The binder covers a mostly β-sheet surface of a bifunctional nuclease family protein from a Bacteroidales bacterium. Two target strands offer exposed backbone edges for hydrogen bonding, with nonpolar side chains between them and charged ones around the rim. All structures and binding outcomes here are computational predictions, not measurements.

Target sequence: MDKEVEIVVQQIADSQIEIGAYALILKERKGDRNLVIIIGTPEAQSITLKIAGIQSQRPLTHDLLKAVIDYLNATVQKVLIYKSEKGIYHSYIFLEKENKETIQIDSRTSDAIALALRCNVPIYIYESILEREKIQITKETKPQSTIKEQTSLESLEEALNKAVEEENYELASVLRDKIERIKSQQ

Starting 68-residue minibinder: QDFDFDNLRIGLFKSLNDDEYDYIVIIRDDDGNAFLIEIYADDDADNEDIIEAGIEAYREVYDELFGQ

Each step mutates the running best, and its mutations are carried forward only if the variant scores above it. Residues belong to the binder unless marked as the target's.

## Step 1

Leu12→Val + Ile24→Thr + Ala34→Val + Leu36→Met alters three strands. Leu12 pairs its backbone with target Gln16, and Ile24 only grazes the target. Ala34 touches target Ile135, while Leu36 rests on target Ile25, Ile135 and Ile137.

The variant scores below the starting design and has no reliable placement. Reshaping several nonpolar contacts at once may spoil the fit.

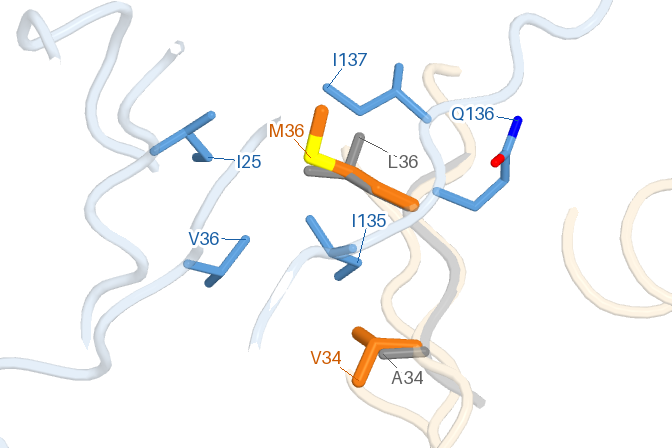
Leu36→Met and Ala34→Val overlaid on the earlier pose near target Ile25, Ile135 and Ile137, with old side chains gray, new ones orange and target residues blue. Here and below, any dashes link polar atoms that lie close in one sampled model; only those that persist from model to model count as bonds in the text.

## Step 2

In Leu36→Arg + Ala41→Glu + Glu60→Asp, only Leu36 starts with substantial contacts, among the target's isoleucines. Ala41 brushes target Gln144, and Glu60 has no lasting partner.

The calculation disfavors the change and cannot place the binder with confidence. A charged arginine in a nonpolar patch is the likeliest cause.

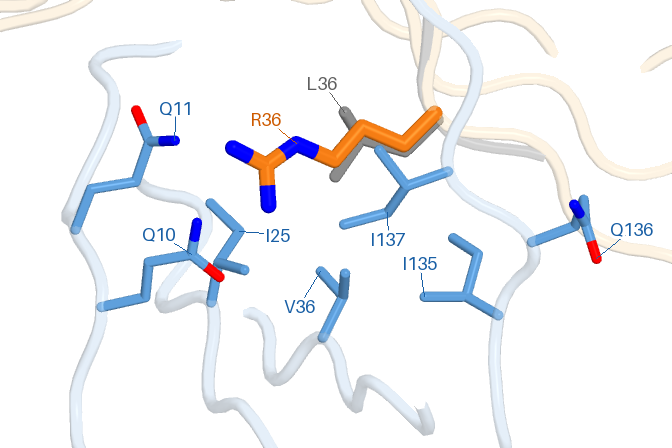
Leu36→Arg overlaid on the earlier pose, beside target Ile25, Ile135 and Ile137.

## Step 3

Leu12→Ile + Lys14→Pro + Leu16→Ile changes three residues whose backbones bond to target Gln16, Asp14 and Ile12, respectively.

This variant scores far below the running best, with no dependable pose. Proline lacks an amide hydrogen, so at position 14 it probably interrupts the strand pairing.

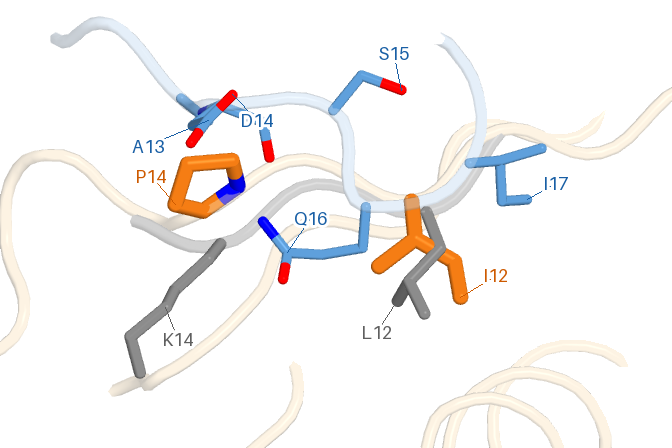
Leu12→Ile and Lys14→Pro overlaid on the earlier pose, along target Ala13 to Ile17.

## Step 4

Next comes Phe13→Met + Asp49→Ser + Glu60→Asp + Leu65→Ala. Phe13 fills a hollow lined by target Ala13, Tyr22, Ala23 and Ile38. Asp49 forms a salt bridge with target Lys148, Leu65 touches target Gln136, and Glu60 is free.

The result is strongly disfavored, and the binding mode is unresolved. Flexible methionine may fill the hollow less well than a ring, though removing the acid or shortening Leu65 could also matter.

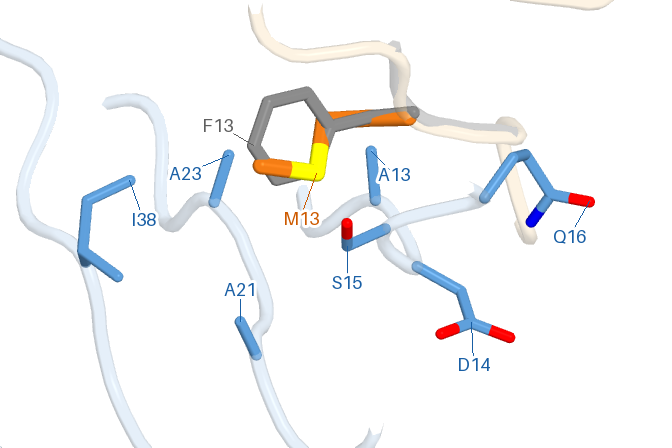
Phe13→Met overlaid on the earlier pose, near target Ala13, Ala23 and Ile38.

## Step 5

Phe13→Met + Leu16→Asn + Leu36→Ala + Glu60→Val replaces the ring in the hollow, the leucine against target Ile12 and Tyr22, the leucine among the target's isoleucines and an unengaged glutamate.

It scores far below the running best, and no trustworthy complex emerges. Weakening three nonpolar contacts together probably leaves too little to bury.

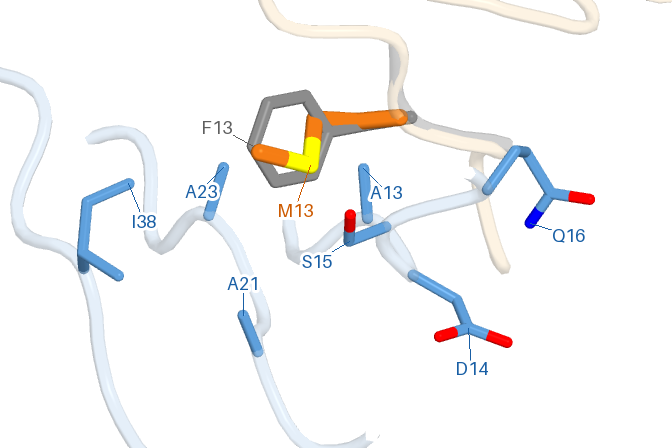
Phe13→Met overlaid on the earlier pose, with target Ala13 to Gln16, Ala23 and Ile38.

## Step 6

Ser15→Pro + Val61→Lys involves a serine hydrogen-bonded to target Gln11 and a helix valine lying against target Thr138.

The calculation favors the pair, which becomes the running best. Pro15 rests against target Gln11, while Lys61 only skims target Thr138. The binder repositions, bringing Leu16 to target Thr48 and parting Leu12 from target Ile17. Unlike position 14, position 15 has no backbone bond to the target to lose, and proline may stiffen the approach to the loop. Neither mutation is tested alone.

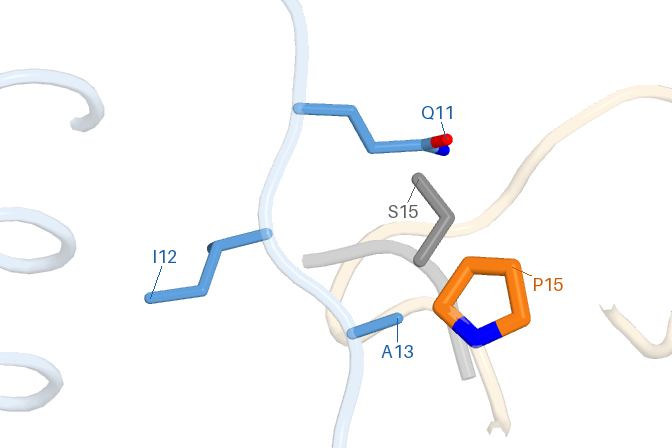
Ser15→Pro beside target Gln11, Ile12 and Ala13.

## Step 7

Phe13→Tyr + Pro15→Ile + Tyr40→His + Asp42→Ala changes the ring in the hollow, the proline against target Gln11 and two residues without stable contacts.

The variant scores about level with the running best. Tyr13 keeps the same neighbors, suggesting that the hollow accepts either ring. Ile15 and His40 touch only lightly. Asn17 gains contacts with target Gln10 and Gln11, while Leu16 leaves target Thr48.

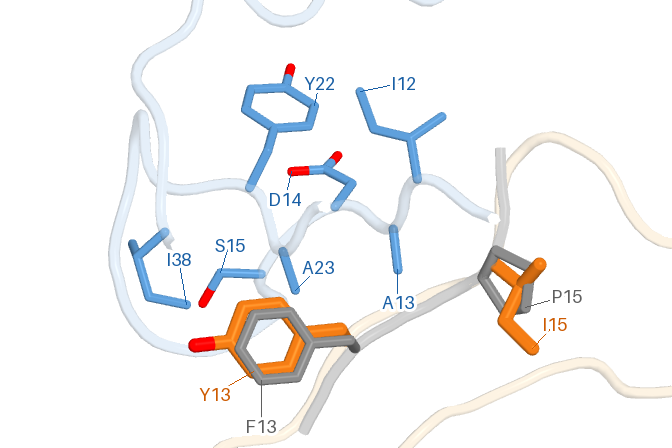
Phe13→Tyr and Pro15→Ile near target Ile12, Tyr22 and Ile38, with the old binder overlaid on the new pose.

## Step 8

All three sites in Lys14→Arg + Ala34→Ser + Glu38→Met pair through the backbone: Lys14 with target Asp14, Ala34 with target Gln136, and Glu38 with target Thr138 and Glu140.

The calculation finds little difference. All three keep their contacts, although the binder moves and Leu16 loses target Thr48. Backbone bonding probably makes these positions forgiving of side-chain changes.

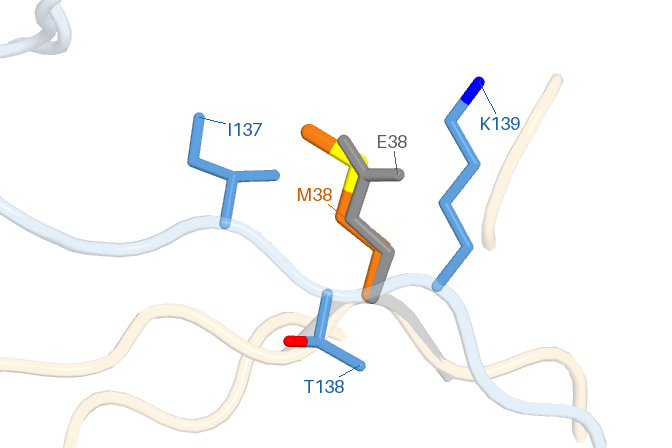
Glu38→Met beside target Ile137, Thr138 and Lys139, with the old binder overlaid on the new pose.

## Step 9

Glu20→Pro + Ala34→Ser + Glu38→Met combines the same two mutations at positions 34 and 38 with one at Glu20, which forms a salt bridge with target Lys139.

The variant is neither favored nor disfavored. The bridge disappears, and Tyr21 meets target Lys139 as the binder resettles. That exposed ion pair seems dispensable, or else the new contact offsets it.

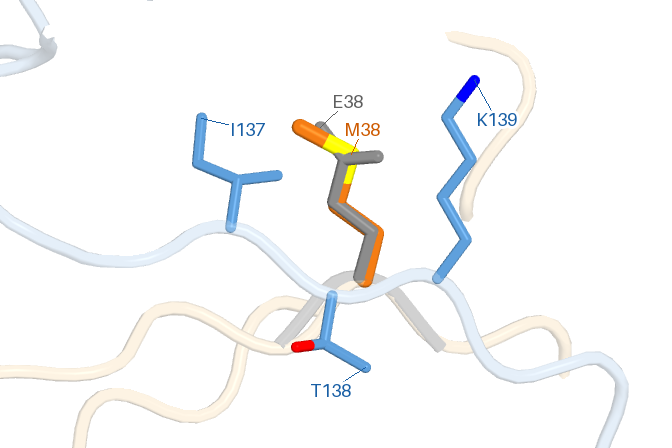
Glu38→Met against target Ile137 and Lys139, with the old binder overlaid on the new pose.

## Step 10

In Lys14→Arg + Asn17→Leu + Tyr40→Asp + Glu60→Arg, Lys14 lies along target Asp14 and Gln16. The other three have no persistent target partner.

This set scores above the running best and is carried forward. Leu17 reaches target Gln11, Ile12 and Ile51, with a backbone hydrogen bond to that glutamine. Arg60 forms a salt bridge with target Glu140, replacing a like charge with an opposite one. These additions plausibly explain the gain, since Arg14 keeps the old contacts and Asp40 makes none.

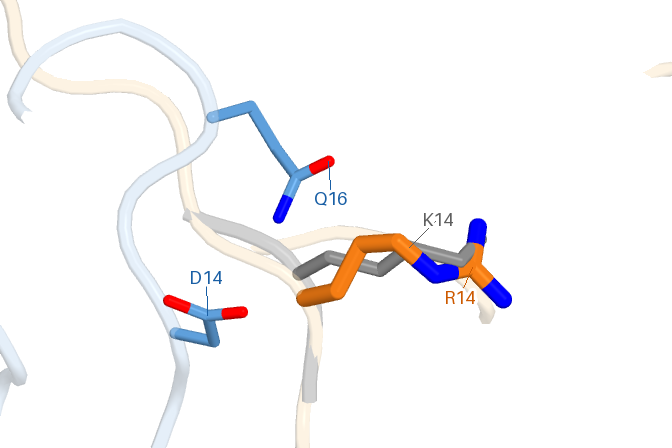
Lys14→Arg beside target Asp14 and Gln16.

## Step 11

Leu16→Trp + Leu36→Tyr puts aromatic rings at two sites. Leu16 sits against target Ile12, Asp14, Tyr22 and Thr48, and Leu36 against target Ile25, Ile135 and Ile137.

The pair is strongly disfavored. Both rings keep those neighbors, and Trp16 adds a backbone bond to target Gln11, but the binder is displaced. The contacts do not explain the drop, though crowding might.

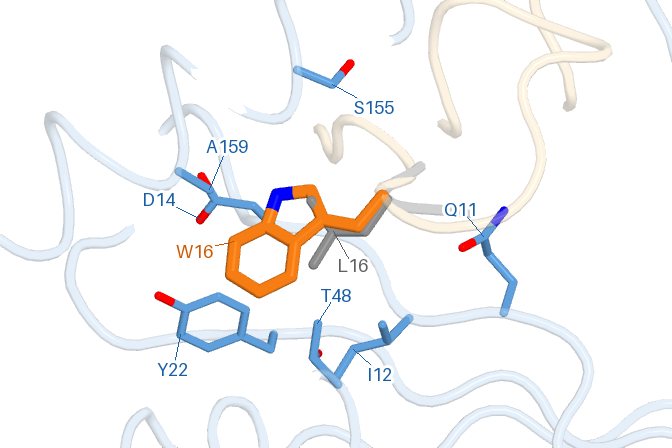
Leu16→Trp near target Ile12, Tyr22 and Thr48, with the old binder overlaid on the new pose.

## Step 12

Arg14→Lys + Ile24→Leu restores the original residue beside target Gln16 and alters one that grazes target Gln11, Ala13 and Ile25.

The score is essentially unchanged. Lys14 keeps the backbone pairing, and Leu24 remains a marginal contact. Arginine and lysine appear interchangeable at position 14.

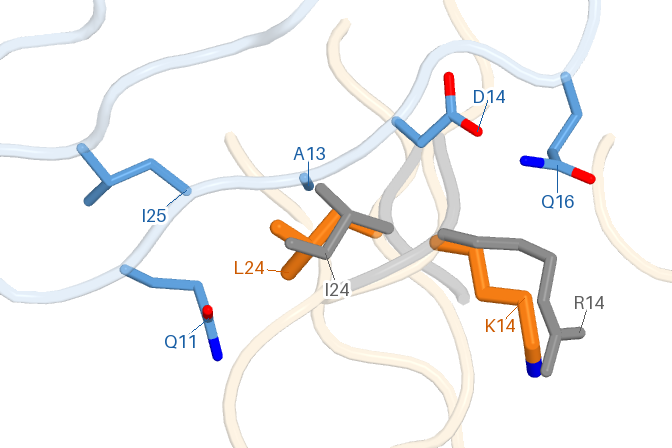
Arg14→Lys and Ile24→Leu near target Gln11, Asp14, Gln16 and Ile25.

## Step 13

Asp2→Gly + Asn7→Gly + Glu38→Met + Asp46→Pro changes three loop residues that lack regular contacts, plus the glutamate against target Ile137 and Lys139.

The calculation favors this variant, making it the running best. Met38 keeps the same contacts, and Gly2 brushes target Glu18. Gln1 now reaches target Ile38, Phe3 meets target Ile17, and Tyr21 meets target Lys139. Met38 brought no net gain in steps 8 and 9, so the loop mutations may matter more, perhaps by letting the N-terminus settle near an acidic target loop.

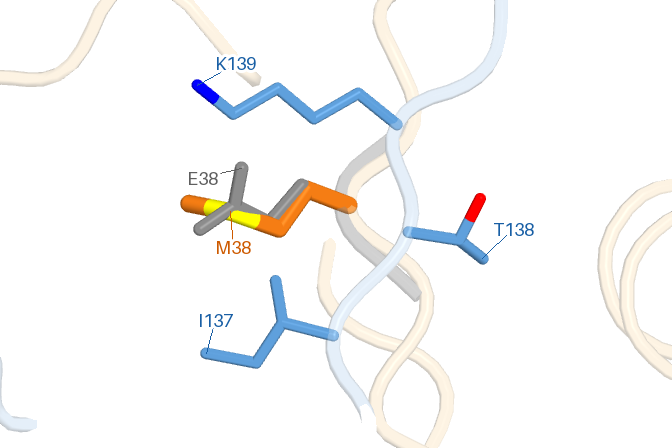
Glu38→Met alongside target Ile137 to Lys139, with the old binder overlaid on the new pose.

## Step 14

Gly11→Leu + Leu12→His + Leu16→Met + Ile37→Gln touches both pairing strands. Gly11 skims target Ile17, Leu12 lies against target Gln16 and Ile17, Leu16 against target Ile12 and Tyr22, and Ile37 against target Glu140.

The variant scores far below the running best. His12 and Met16 retain their contacts, Leu11 touches only lightly, and Gln37 loses target Glu140. So little changes at the interface that strain within the binder may be responsible.

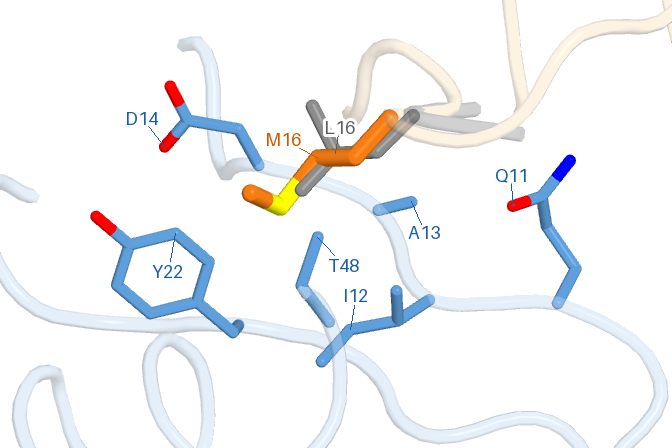
Leu16→Met among target Ile12, Asp14, Tyr22 and Thr48.

## Step 15

With Leu36→Phe + Met38→Leu + Asp40→Ala + Leu65→Met, the sites are the leucine on the isoleucine patch, the methionine against target Ile137, the aspartate whose backbone now pairs with target Glu140 and Lys142, and the leucine against target Gln136.

The calculation strongly disfavors them together. Phe36 additionally reaches target Val36, Leu38 and Met65 keep their partners, and Ala40 loses the bond to target Lys142. As in step 11, a ring at position 36 may be too bulky, and the shorter pairing may add to the cost.

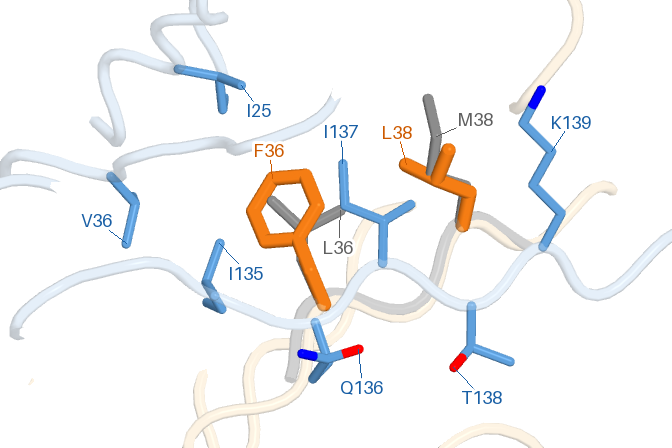
Leu36→Phe and Met38→Leu near target Ile25, Val36, Ile135 and Ile137.

## Step 16

Asp4→Ser + Leu12→Phe + Phe13→Gly + Asp42→Glu includes the leucine against target Gln16 and Ile17 and the ring in the hollow. Asp4 grazes target Leu171, and Asp42 is unengaged.

This scores far below the running best. Phe12 keeps the old contacts and Ser4 gains a backbone hydrogen bond to target Asn168, but Gly13 leaves the hollow empty. That cavity, along with a more flexible strand, probably dominates.

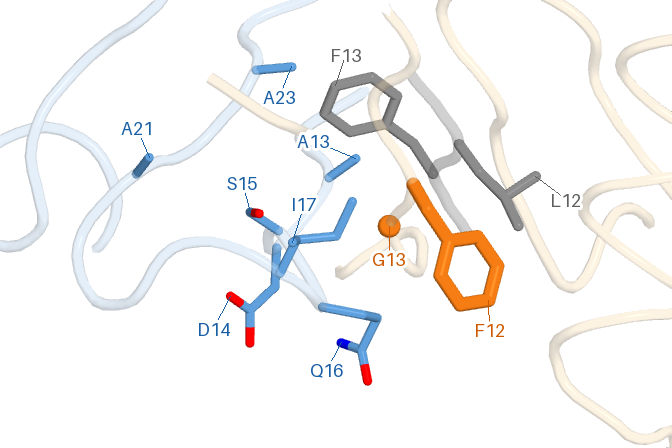
Phe13→Gly and Leu12→Phe near target Ala13 to Ile17 and Ala23.

## Step 17

In Phe3→Ile + Ile24→Tyr + Ala53→Ile, Phe3 touches target Ile17 and Leu171, Ile24 makes only glancing contacts, and Ala53 rests against target Pro143.

The variant scores above the running best and replaces it. Tyr24 lies firmly against target Gln11 and Ile25. Ile3 keeps only target Ile17, Ile53 merely brushes target Glu140, and Asp19 loses a hydrogen bond to target Gln11. The likeliest benefit is that tyrosine spans a gap that isoleucine and leucine leave open.

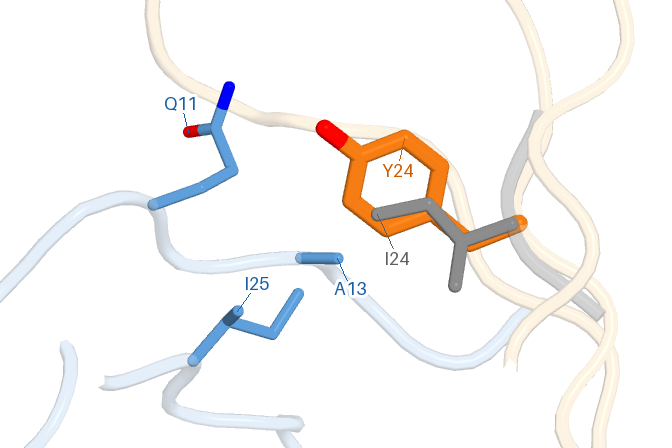
Ile24→Tyr beside target Gln11, Ala13 and Ile25.

## Step 18

Asp4→Asn + Tyr24→His + Phe35→Gly + Leu36→Ala alters a free aspartate, the tyrosine on target Gln11 and Ile25, the phenylalanine against target Gln136 and the leucine on the isoleucine patch.

The combination is strongly disfavored. His24 keeps only target Ile25, Gly35 hardly reaches the target, and Ala36 retains just its backbone bonds. Asp40 also unpairs from target Glu140 and Lys142. The strand pairing probably needs side-chain support.

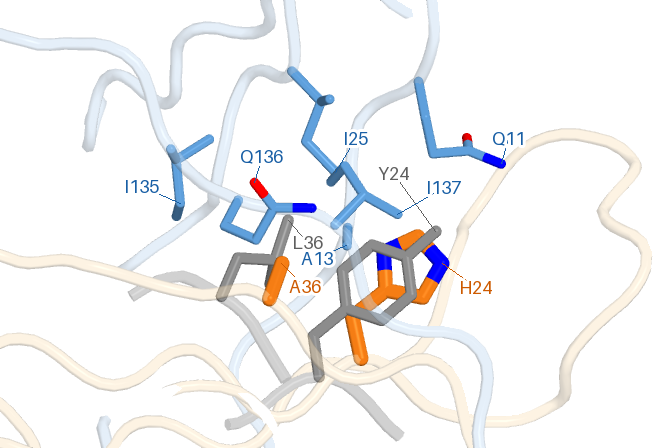
Leu36→Ala and Tyr24→His near target Gln11, Ile25, Ile135 and Ile137.

## The resulting design

The overall best comes from step 17 and carries the mutations of steps 6, 10, 13 and 17. It scores far above the start, with a confidently predicted interface.

Final sequence: QGIDFDGLRIGLFRPLLDDEYDYYVIIRDDDGNAFLIMIDADDDAPNEDIIEIGIEAYRRKYDELFGQ

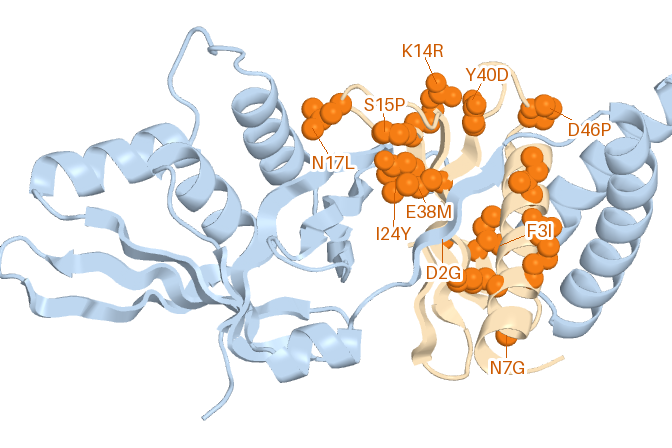
The final complex, with the target pale blue, the binder pale orange and side chains that differ from the start as orange spheres.

## What the target wants

The predictions favor a binder that pairs with both strand edges. Positions 12, 14 and 16 bond to target Gln16, Asp14 and Ile12, while positions 34, 36, 38 and 40 run along target Gln136 to Lys142.

Between these edges, they favor an aromatic ring at 13 and leucine at 16 and 36, with leucine also retained at 12. Favored additions are leucine at 17 toward target Ile51, tyrosine at 24 over target Ile25, and arginine at 60 opposite target Glu140. Position 14 accepts lysine or arginine, 15 proline, 34 alanine or serine, and 38 glutamate or methionine.

The calculations argue against proline at 14, loss of the ring at 13, polar or bulky residues at 16, and charged, tiny or aromatic residues at 36. Because every mutation came with others, these single-position preferences remain inferences.